Student: How does an antibody grip a surface where exposed aromatic rings lie among polar, lysine-rich loops? The target is the WH1 domain of human Homer protein homolog 1.

Target sequence: MGEQPIFSTRAHVFQIDPNTKKNWVPTSKHAVTVSYFYDSTRNVYRIISLDGSKAIINSTITPNMTFTKTSQKFGQWADSRANTVYGLGFSSEHHLSKFAEKFQEFKEAA

Starting Fv, VH and VL: VH: QVQLVQSGAEVKKPGASVKVSCKASGYYISTSSVNWMRQAPGQGLEWMGWIFQWIGEITYADKFQGRVTFTLDTSISTAYMELSRLRSDDTAVYYCARLLLLYVALDYWGQGTLVTVSS VL: DVVMTQSPLSLPVTLGQPASISCRSSQSLLASDGKNRLHWYLQKPGQSPQLLIYLASNRDSGVPDRFSGSGSGTDFTLKISRVEAEDVGVYYCMQSAQTPYTFGQGTKLEIK

Here is the predicted structure of the unmutated complex.
């Protein structure tokens, strides 16, 4: 990624267990940076997170996606192209709410 | 197979504290939230709060704030609920349950722990 | 707090006949993902509650298809198409749209 992020935060990252399709599985041991990027070539917004050199989130925001809060510090969105549901655990309700606000902002701009 | 096994019945005097344990098997207890409910004799269910250890989220229902503490020992897959300054109206069966956070639903419950508070 | 109101509170039913339980919330339970954070539980005599229906209309694994849930927003219904003896117990609706999570008062289903 040569582009600069347009918004960044820190969160614990989860994905739904592909075998049970119900349980959250952490994809990071610690909170990691989760960032929004704009891809000017495709005119889309992406959510990207790396744990070391591994991309643990690479999600293109589409108009049919919804970020949903499921607790004061946890939120989720389904990504049909990645065939998964991503979950984020934040350190505070404020950080969760800010991430959700940005998700809606970039979803509407797409 | 997911299972939650709780500690045995307790009899306490007013003013004491009680600590109920909830041992999980079949999943990693720290990566789901553990919820606590109680049910007074012949009464309905009351949510007391939850702990989600992995992300450091603890929520107490306002009614219990200041009297209840949730903890978790991942090395033995066990959650604890401690209720202090017990009163006779704290007599109830106490339940732990796993919350399936994807749907925000309580999908597996412990067998319950009767706590009796009497002089 | 979201108040959950069940009706009826006592439900005597003849074996083989249908039963219906209503649950109404003081606020909408519809989340931004289009799903209702409303669940149904059965507490059989002497047992802990067990999940029957999640997200208003989805049966949990192993729940017989004679149980069905419906509704949206503030009004929800649990139906049993043909009551069997094993269905005896107290039925609770529960909302998880916001904390504190709250339960209805319970509906005691009995065979008359």
């Amino acid at each position: 990624m040569g582009e600069q992020p347009i918004f960044s935060t820190r969160a614990h990252v989860f994905q739904i267990d592909p075998n049970t399709k119900k349980n959250w599985v952490p994809t990071s041991k610690h909170a990691v940076t989760v960032s929004y990027f704009y891809d000017s070539t495709r005119n889309v917004y992406r959510i990207i997170s790396l744990d070391g050199s591994k991309a643990i989130i690479n999600s293109t925001i589409t108009p049919n996606m919804t970020f949903t809060k499921t607790s004061q510090k946890f939120g989720q969105w389904a990504d049909s192209r990645a065939n998964t549901v991503y979950g984020l655990g934040f350190s505070s309700e404020h950080h969760l709410s800010k991430f959700a606000e940005k998700f809606q902002e970039f979803k509407e701009a797409a | 197979q997911v299972q939650l096994v709780q500690s045995g019945a307790e009899v306490k005097k007013p003013g004491a504290s009680v600590k109920v344990s909830c041992k999980a098997s079949g999943y990693y207890i720290s990566t789901s939230s553990v919820n606590w409910m109680r049910q007074a004799p012949g009464q309905g269910l009351e949510w007391m709060g939850w702990i989600f250890q992995w992300i450091g989220e603890i929520t107490y229902a306002d009614k219990f704030q200041g009297r209840v503490t949730f903890t978790l020992d991942t090395s033995i897959s066990t959650a604890y609920m401690e209720l202090s300054r017990l009163r006779s109206d704290d007599t109830a069966v106490y339940y732990c349950a796993r919350l399936l956070l994807l749907y925000v639903a309580l999908d597996y419950w412990g067998q319950g722990t009767l706590v009796t508070v009497s002089s | 707090d979201v108040v959950m109101t069940q009706s009826p509170l006592s439900l005597p039913v003849t074996l083989g006949q249908p039963a219906s339980i209503s649950c109404r919330s003081s606020q909408s339970l519809l989340a931004s993902d289009g799903k209702n954070r409303l669940h149904w539980y059965l507490q059989k005599p002497g047992q802990s509650p067990q999940l029957l229906i999640y997200l208003a209309s989805n049966r949990d694994s192993g729940v017989p298809d004679r149980f069905s849930g419906s509704g949206s927003g503030t009004d929800f219904t649990l139906k049993i198409s043909r009551v069997e003896a094993e269905d005896v117990g107290v039925y609770y609706c529960m909302q998880s749209a916001q904390t504190p999570y709250t339960f209805g008062q319970g509906t005691k289903l009995e065979i008359k």

Tutor: It has to cover greasy surface while compensating polar groups for the water they lose. All structures and binding effects here are computed predictions, not measurements. Numbering is sequential along each chain; binder residues carry VH or VL, and unlabelled residues are the target's. Each mutant is compared with the template, the best design so far.

Student: VH W54 lies against H12, F14, P26 and K29, while VL S32 and VL D33 contact T68. What would you anticipate from VH W54Y, VL S32L and VL D33S?

Tutor: Essentially no change in predicted binding. Tyrosine keeps most of the packing and hydrogen-bonds to the S28 backbone, while the VL contacts with T68 fade. Gains and losses may cancel.

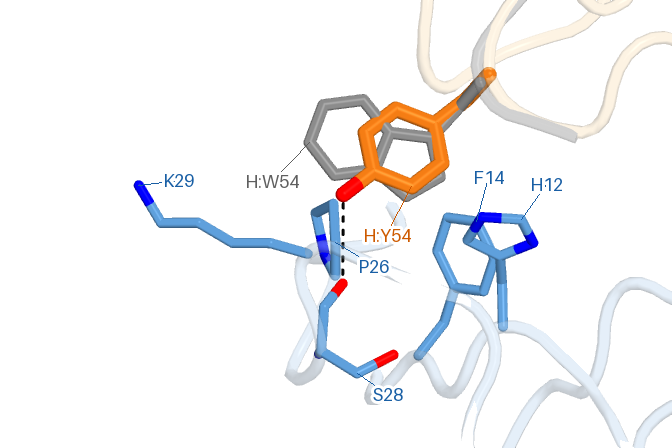
VH W54Y near H12, F14, P26 and S28, with the old side chain gray, the new orange and target residues blue. These views use one predicted model apiece and draw its polar contacts as dashes; the text counts only contacts that most of the models share.

Student: VH E57 hydrogen-bonds to S71 and the Q72 and K73 backbone, VL S32 bonds to T68, and VL R37 grazes T68 through T70. Are VH E57D, VL S32H and VL R37Y together neutral?

Tutor: No, they are predicted to be very detrimental. Aspartate keeps those hydrogen bonds, but VL positions 32 and 33 lose T68, and VH F52 leaves F14, which may explain the drop.

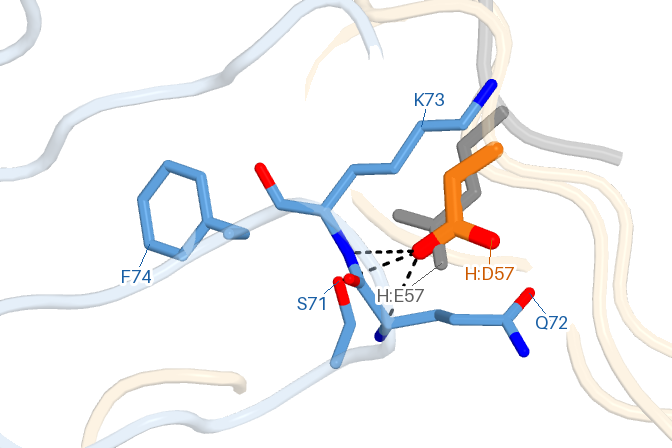
VH E57D beside S71, Q72 and K73.

Student: VH I55 nestles among H12, F14, K73, F74 and G89. What does VH I55S do to affinity, alongside VH W54I and VL R37T?

Tutor: It sharply reduces predicted affinity. No reliable pose emerges, so I can only suspect that smaller CDR-H2 side chains cover F14 poorly.

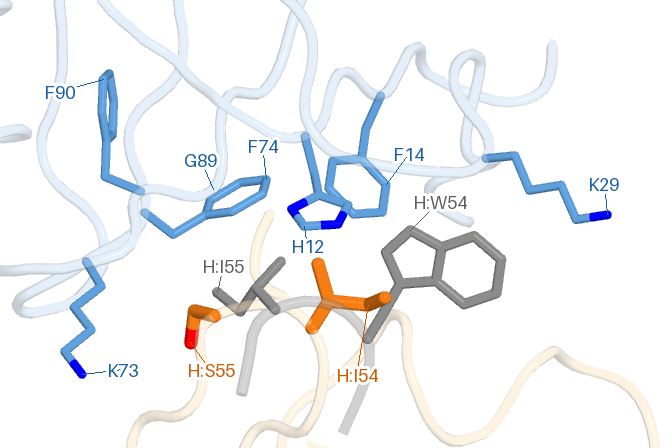
VH I55S and VH W54I with H12, F14 and F74.

Student: VH T31 rests on P26. Could VH T31V, with VH W54M and VH E57Q, tighten the hold?

Tutor: No, the modelled hold is far looser. Valine and methionine preserve their predecessors' packing, but glutamine loses the Q72 backbone bond. Removing a ring beside F14, or a negative charge beside K73, could be costly.

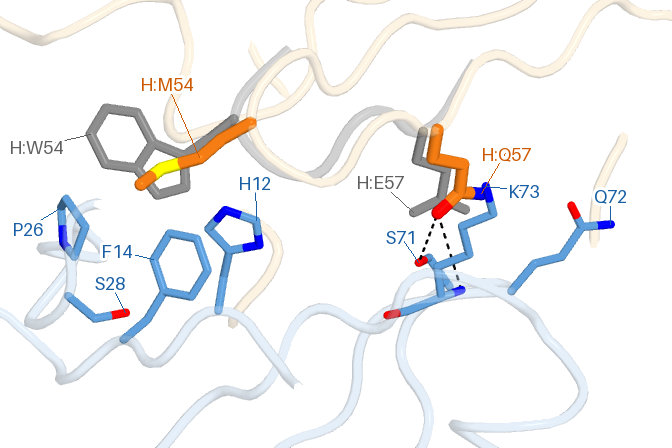
VH W54M and VH E57Q near H12, F14, S71 and K73.

Student: VH L100 touches K22, and VL A97 has no stable target contact. Should I prioritize VH L100V and VL A97T with VH W54Y?

Tutor: Yes, predicted binding rises, and this becomes the template. Tyrosine again bonds to the S28 backbone, valine still meets K22, and VH L102 reaches W24. Tyrosine also appears in a neutral mutant, so it cannot take sole credit.

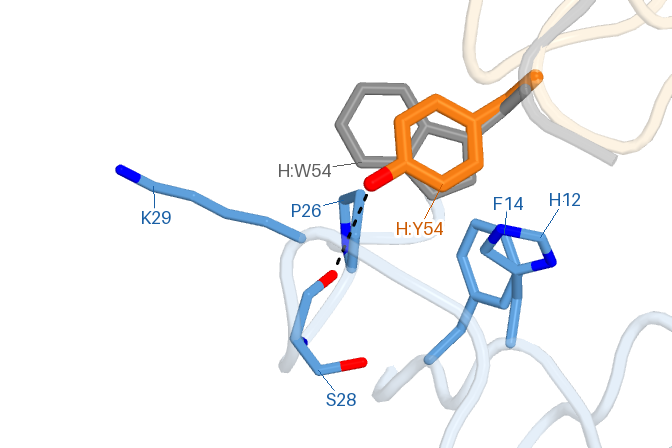
VH W54Y among H12, F14, P26 and S28.

Student: VH L102 touches I16 and W24, and its backbone bonds to Q76; VL D33 rests on T68. True or false: VH L102M, VL D33Y and VH Y54Q weaken binding.

Tutor: True, it is predicted to be much weaker. The first two keep their contacts, but glutamine retains only F14, suggesting that the lost ring matters.

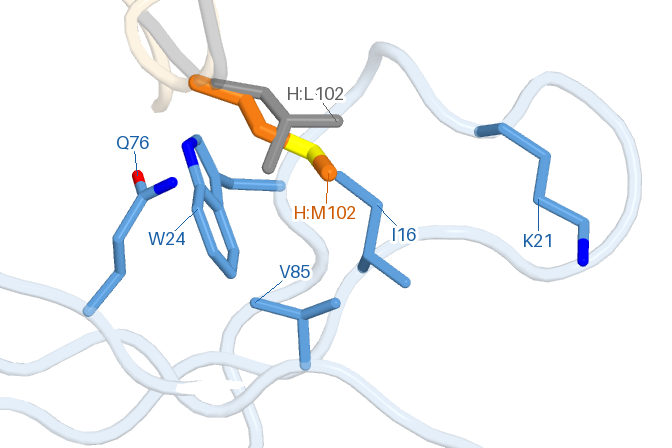
VH L102M near I16, W24 and Q76.

Student: VH T59 brushes Q72, and VH D107 forms a salt bridge with K22. What would you expect from VH T59V, VH D107E and VH Y54S?

Tutor: A steep computed decline. The salt bridge survives, but serine scarcely reaches H12 and F14, probably leaving them poorly covered.

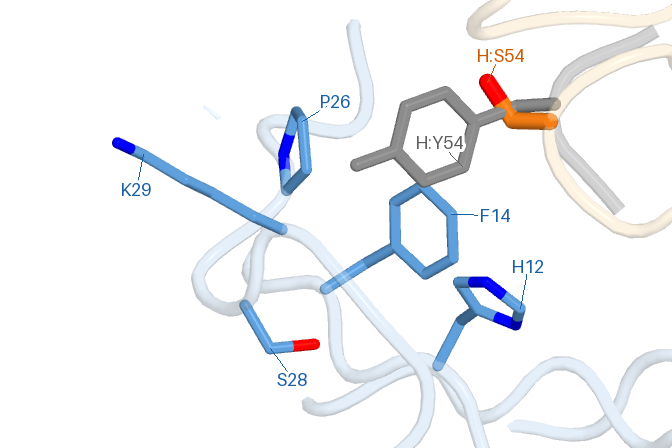
VH Y54S with H12, F14 and P26.

Student: VH V100 leans on K22, VL D60 pairs with its charge, and VL D33 meets T68. Is combining VH V100E, VL D33R and VL D60E neutral?

Tutor: No, it is strongly detrimental in the prediction. Arginine turns to N64 and T66, while VH L101 loses T70 and VH L102 loses I16 and W24. An added charge may unsettle this greasy CDR-H3 loop, despite the nearby lysine.

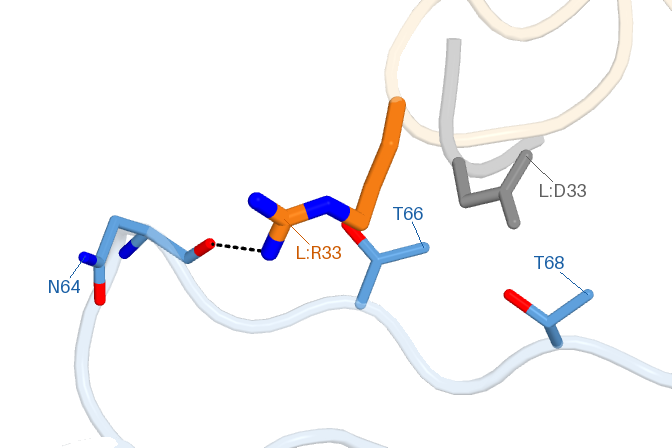
VL D33R near N64, T66 and T68.

Student: VH R98 bonds to N23 but sits near the similarly charged K22, and VL S32 now only skims T66 through T68. How do VH R98T and VL S32F affect affinity, with VH I55Q beside F14 and F74?

Tutor: Expected affinity falls greatly. There is no trustworthy pose to explain why, though a polar amide may suit those rings badly.

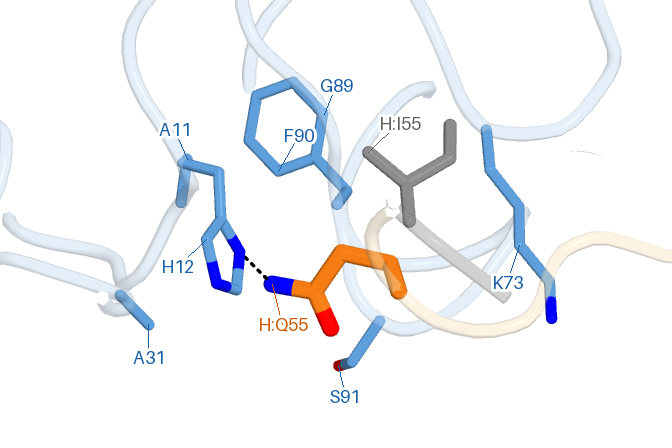
VH I55Q with H12, K73 and G89.

Student: VH F52 contacts F14 and F74, VH G56 grazes K73, and VL R37 meets T70 and bonds to the K69 backbone. Could VH F52V, VH G56Y and VL R37Y grip more tightly?

Tutor: No, a far looser grip is predicted, with no dependable placement. Lost packing, crowding where glycine was, and the missing arginine are all possible causes.

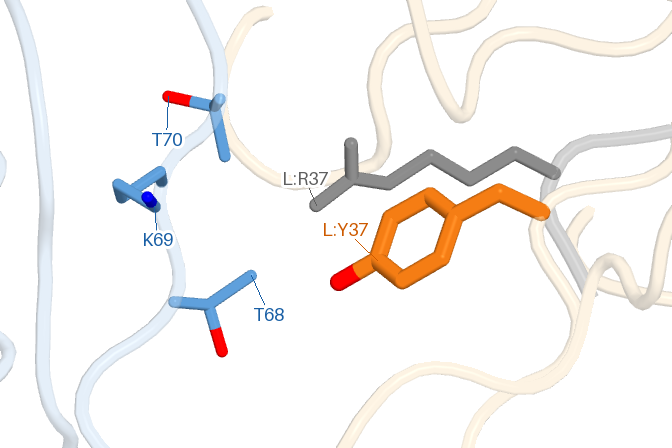
VL R37Y beside T68, K69 and T70.

Student: Should I prioritize VH F52M and VH I55W, both at positions facing F14 and F74, with VL S32H?

Tutor: No, predicted binding slips slightly. Methionine makes no lasting contact, tryptophan keeps most of isoleucine's partners, and histidine meets T66. Retaining hydrophobic bulk may limit the damage.

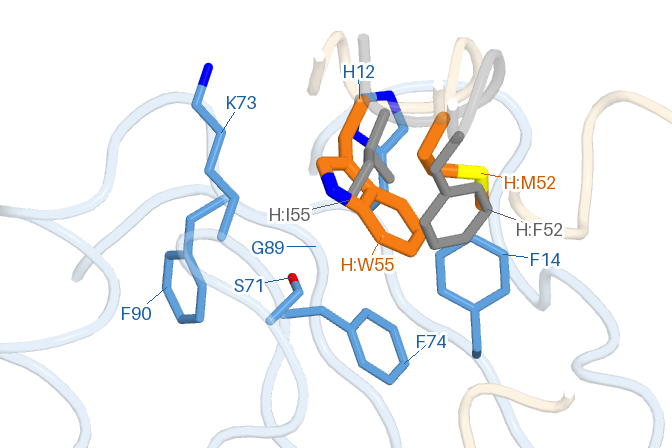
VH I55W and VH F52M near F14, K73 and F74.

Student: VL K35 has no regular target partner, VL Y101 brushes T70, and VL S32 skims that same loop. True or false: VL S32N, VL K35N and VL Y101H weaken binding.

Tutor: False, modelled binding strengthens, and all three join the template. VL N32 lies against T66 and hydrogen-bonds to T68 and the F67 backbone. Its amide, reaching further than serine's hydroxyl, is a plausible cause, although the other two could act without touching the target.

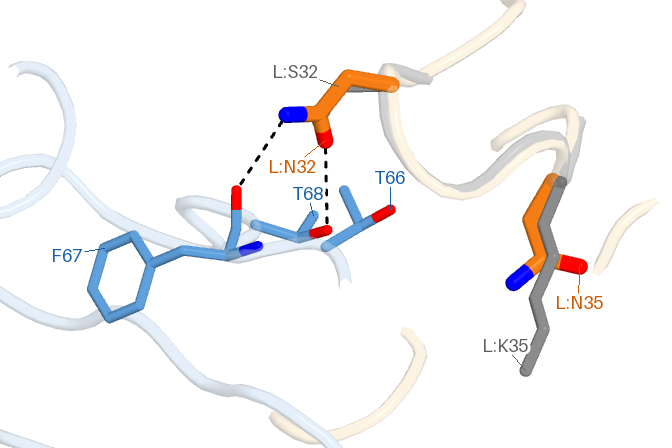
VL S32N and VL K35N with T66, F67 and T68.

Student: VH Y103 grazes K21 and K22, VH A105 lacks a steady contact, and VL D60 pairs with K22. What do you anticipate from VH Y103H, VH A105V and VL D60E?

Tutor: Essentially no predicted change, so the template stays. Glutamate preserves the salt bridge and neither new VH residue engages the target, which may be why.

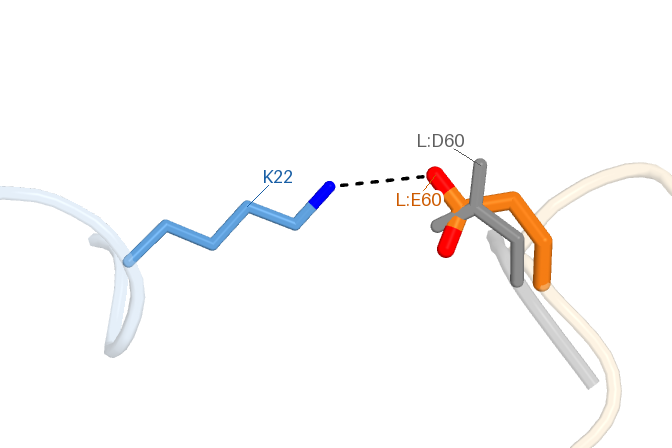
VL D60E beside K22.

Student: VH E57 holds the S71 loop, VH L102 covers I16 and W24, and VL D33 meets T68. Are VH E57A, VH L102T and VL D33H neutral?

Tutor: No, computed binding suffers greatly. Histidine bonds to T68, but alanine loses glutamate's hydrogen bonds and threonine only skims leucine's partners. Those losses probably dominate.

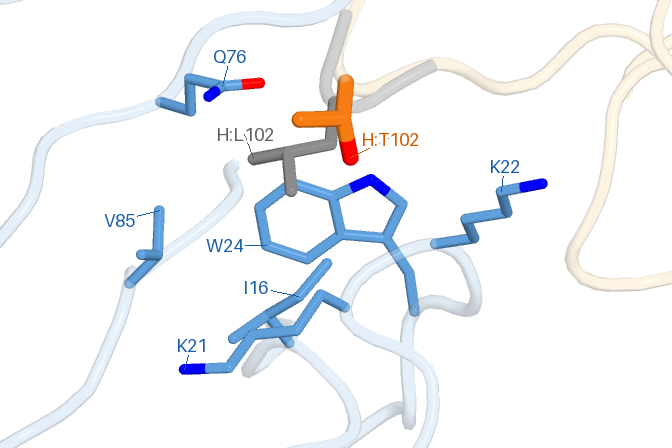
VH L102T near I16, W24 and Q76.

Student: Neither VH S33 nor VL S96 touches the target consistently. What do VH S33P and VL S96G do to affinity, with VL D60E beside K22?

Tutor: They raise predicted affinity slightly, and all three are kept. The salt bridge persists and VH L101 gains W24, but hydrogen bonds to K73 and N23 disappear. The contacts don't clearly explain the gain.

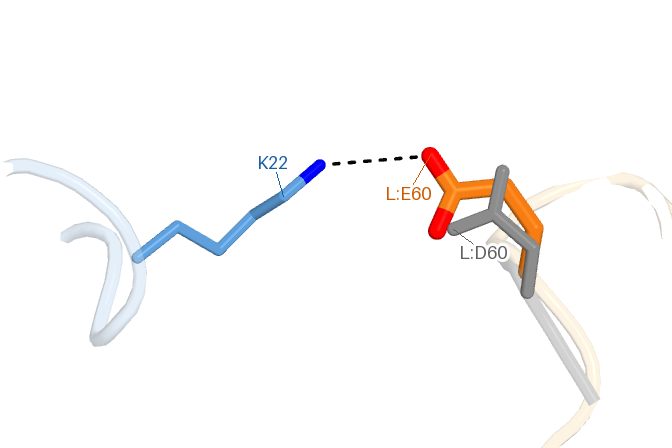
VL D60E with K22.

Student: Which design ranks highest overall?

Tutor: That one, predicted to bind far better than the start. It carries VH S33P, VH W54Y and VH L100V, plus VL S32N, VL K35N, VL D60E, VL S96G, VL A97T and VL Y101H.

Its sequence: VH: QVQLVQSGAEVKKPGASVKVSCKASGYYISTSPVNWMRQAPGQGLEWMGWIFQYIGEITYADKFQGRVTFTLDTSISTAYMELSRLRSDDTAVYYCARLVLLYVALDYWGQGTLVTVSS VL: DVVMTQSPLSLPVTLGQPASISCRSSQSLLANDGNNRLHWYLQKPGQSPQLLIYLASNRESGVPDRFSGSGSGTDFTLKISRVEAEDVGVYYCMQGTQTPHTFGQGTKLEIK

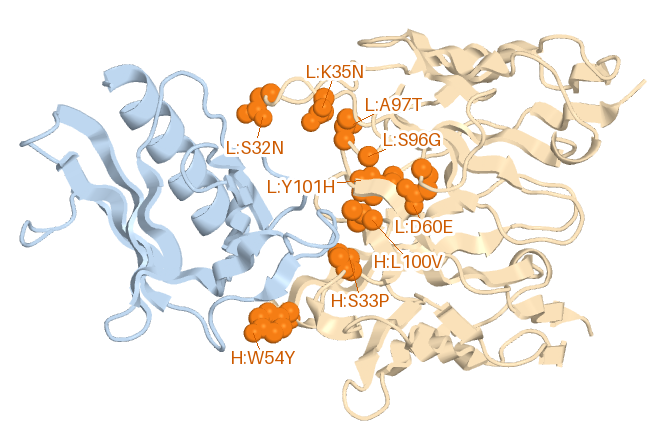
The final complex, target pale blue and binder pale orange, with side chains that differ from the start as orange spheres.

Student: So what does this target want from a binder?

Tutor: The predictions favor aromatic rings at VH 52 and VH 54 and a hydrophobic side chain at VH 55, together covering H12, F14 and F74. They also favor leucines at VH 101 and VH 102, around I16 and W24, next to a nonpolar VH 100.

Around that core they favor polar partners: VH E57 for the S71 loop, VL N32 for F67 and T68, VL R37 for the K69 backbone, and acids at VH 107 and VL 60 for K22.

Because the mutations come in groups, single-position lessons are inferences. Still, the predictions argue against a nonaromatic VH 54, polar residues at VH 55 or VH 102, a charge at VH 100, and replacing VH E57 or VL R37.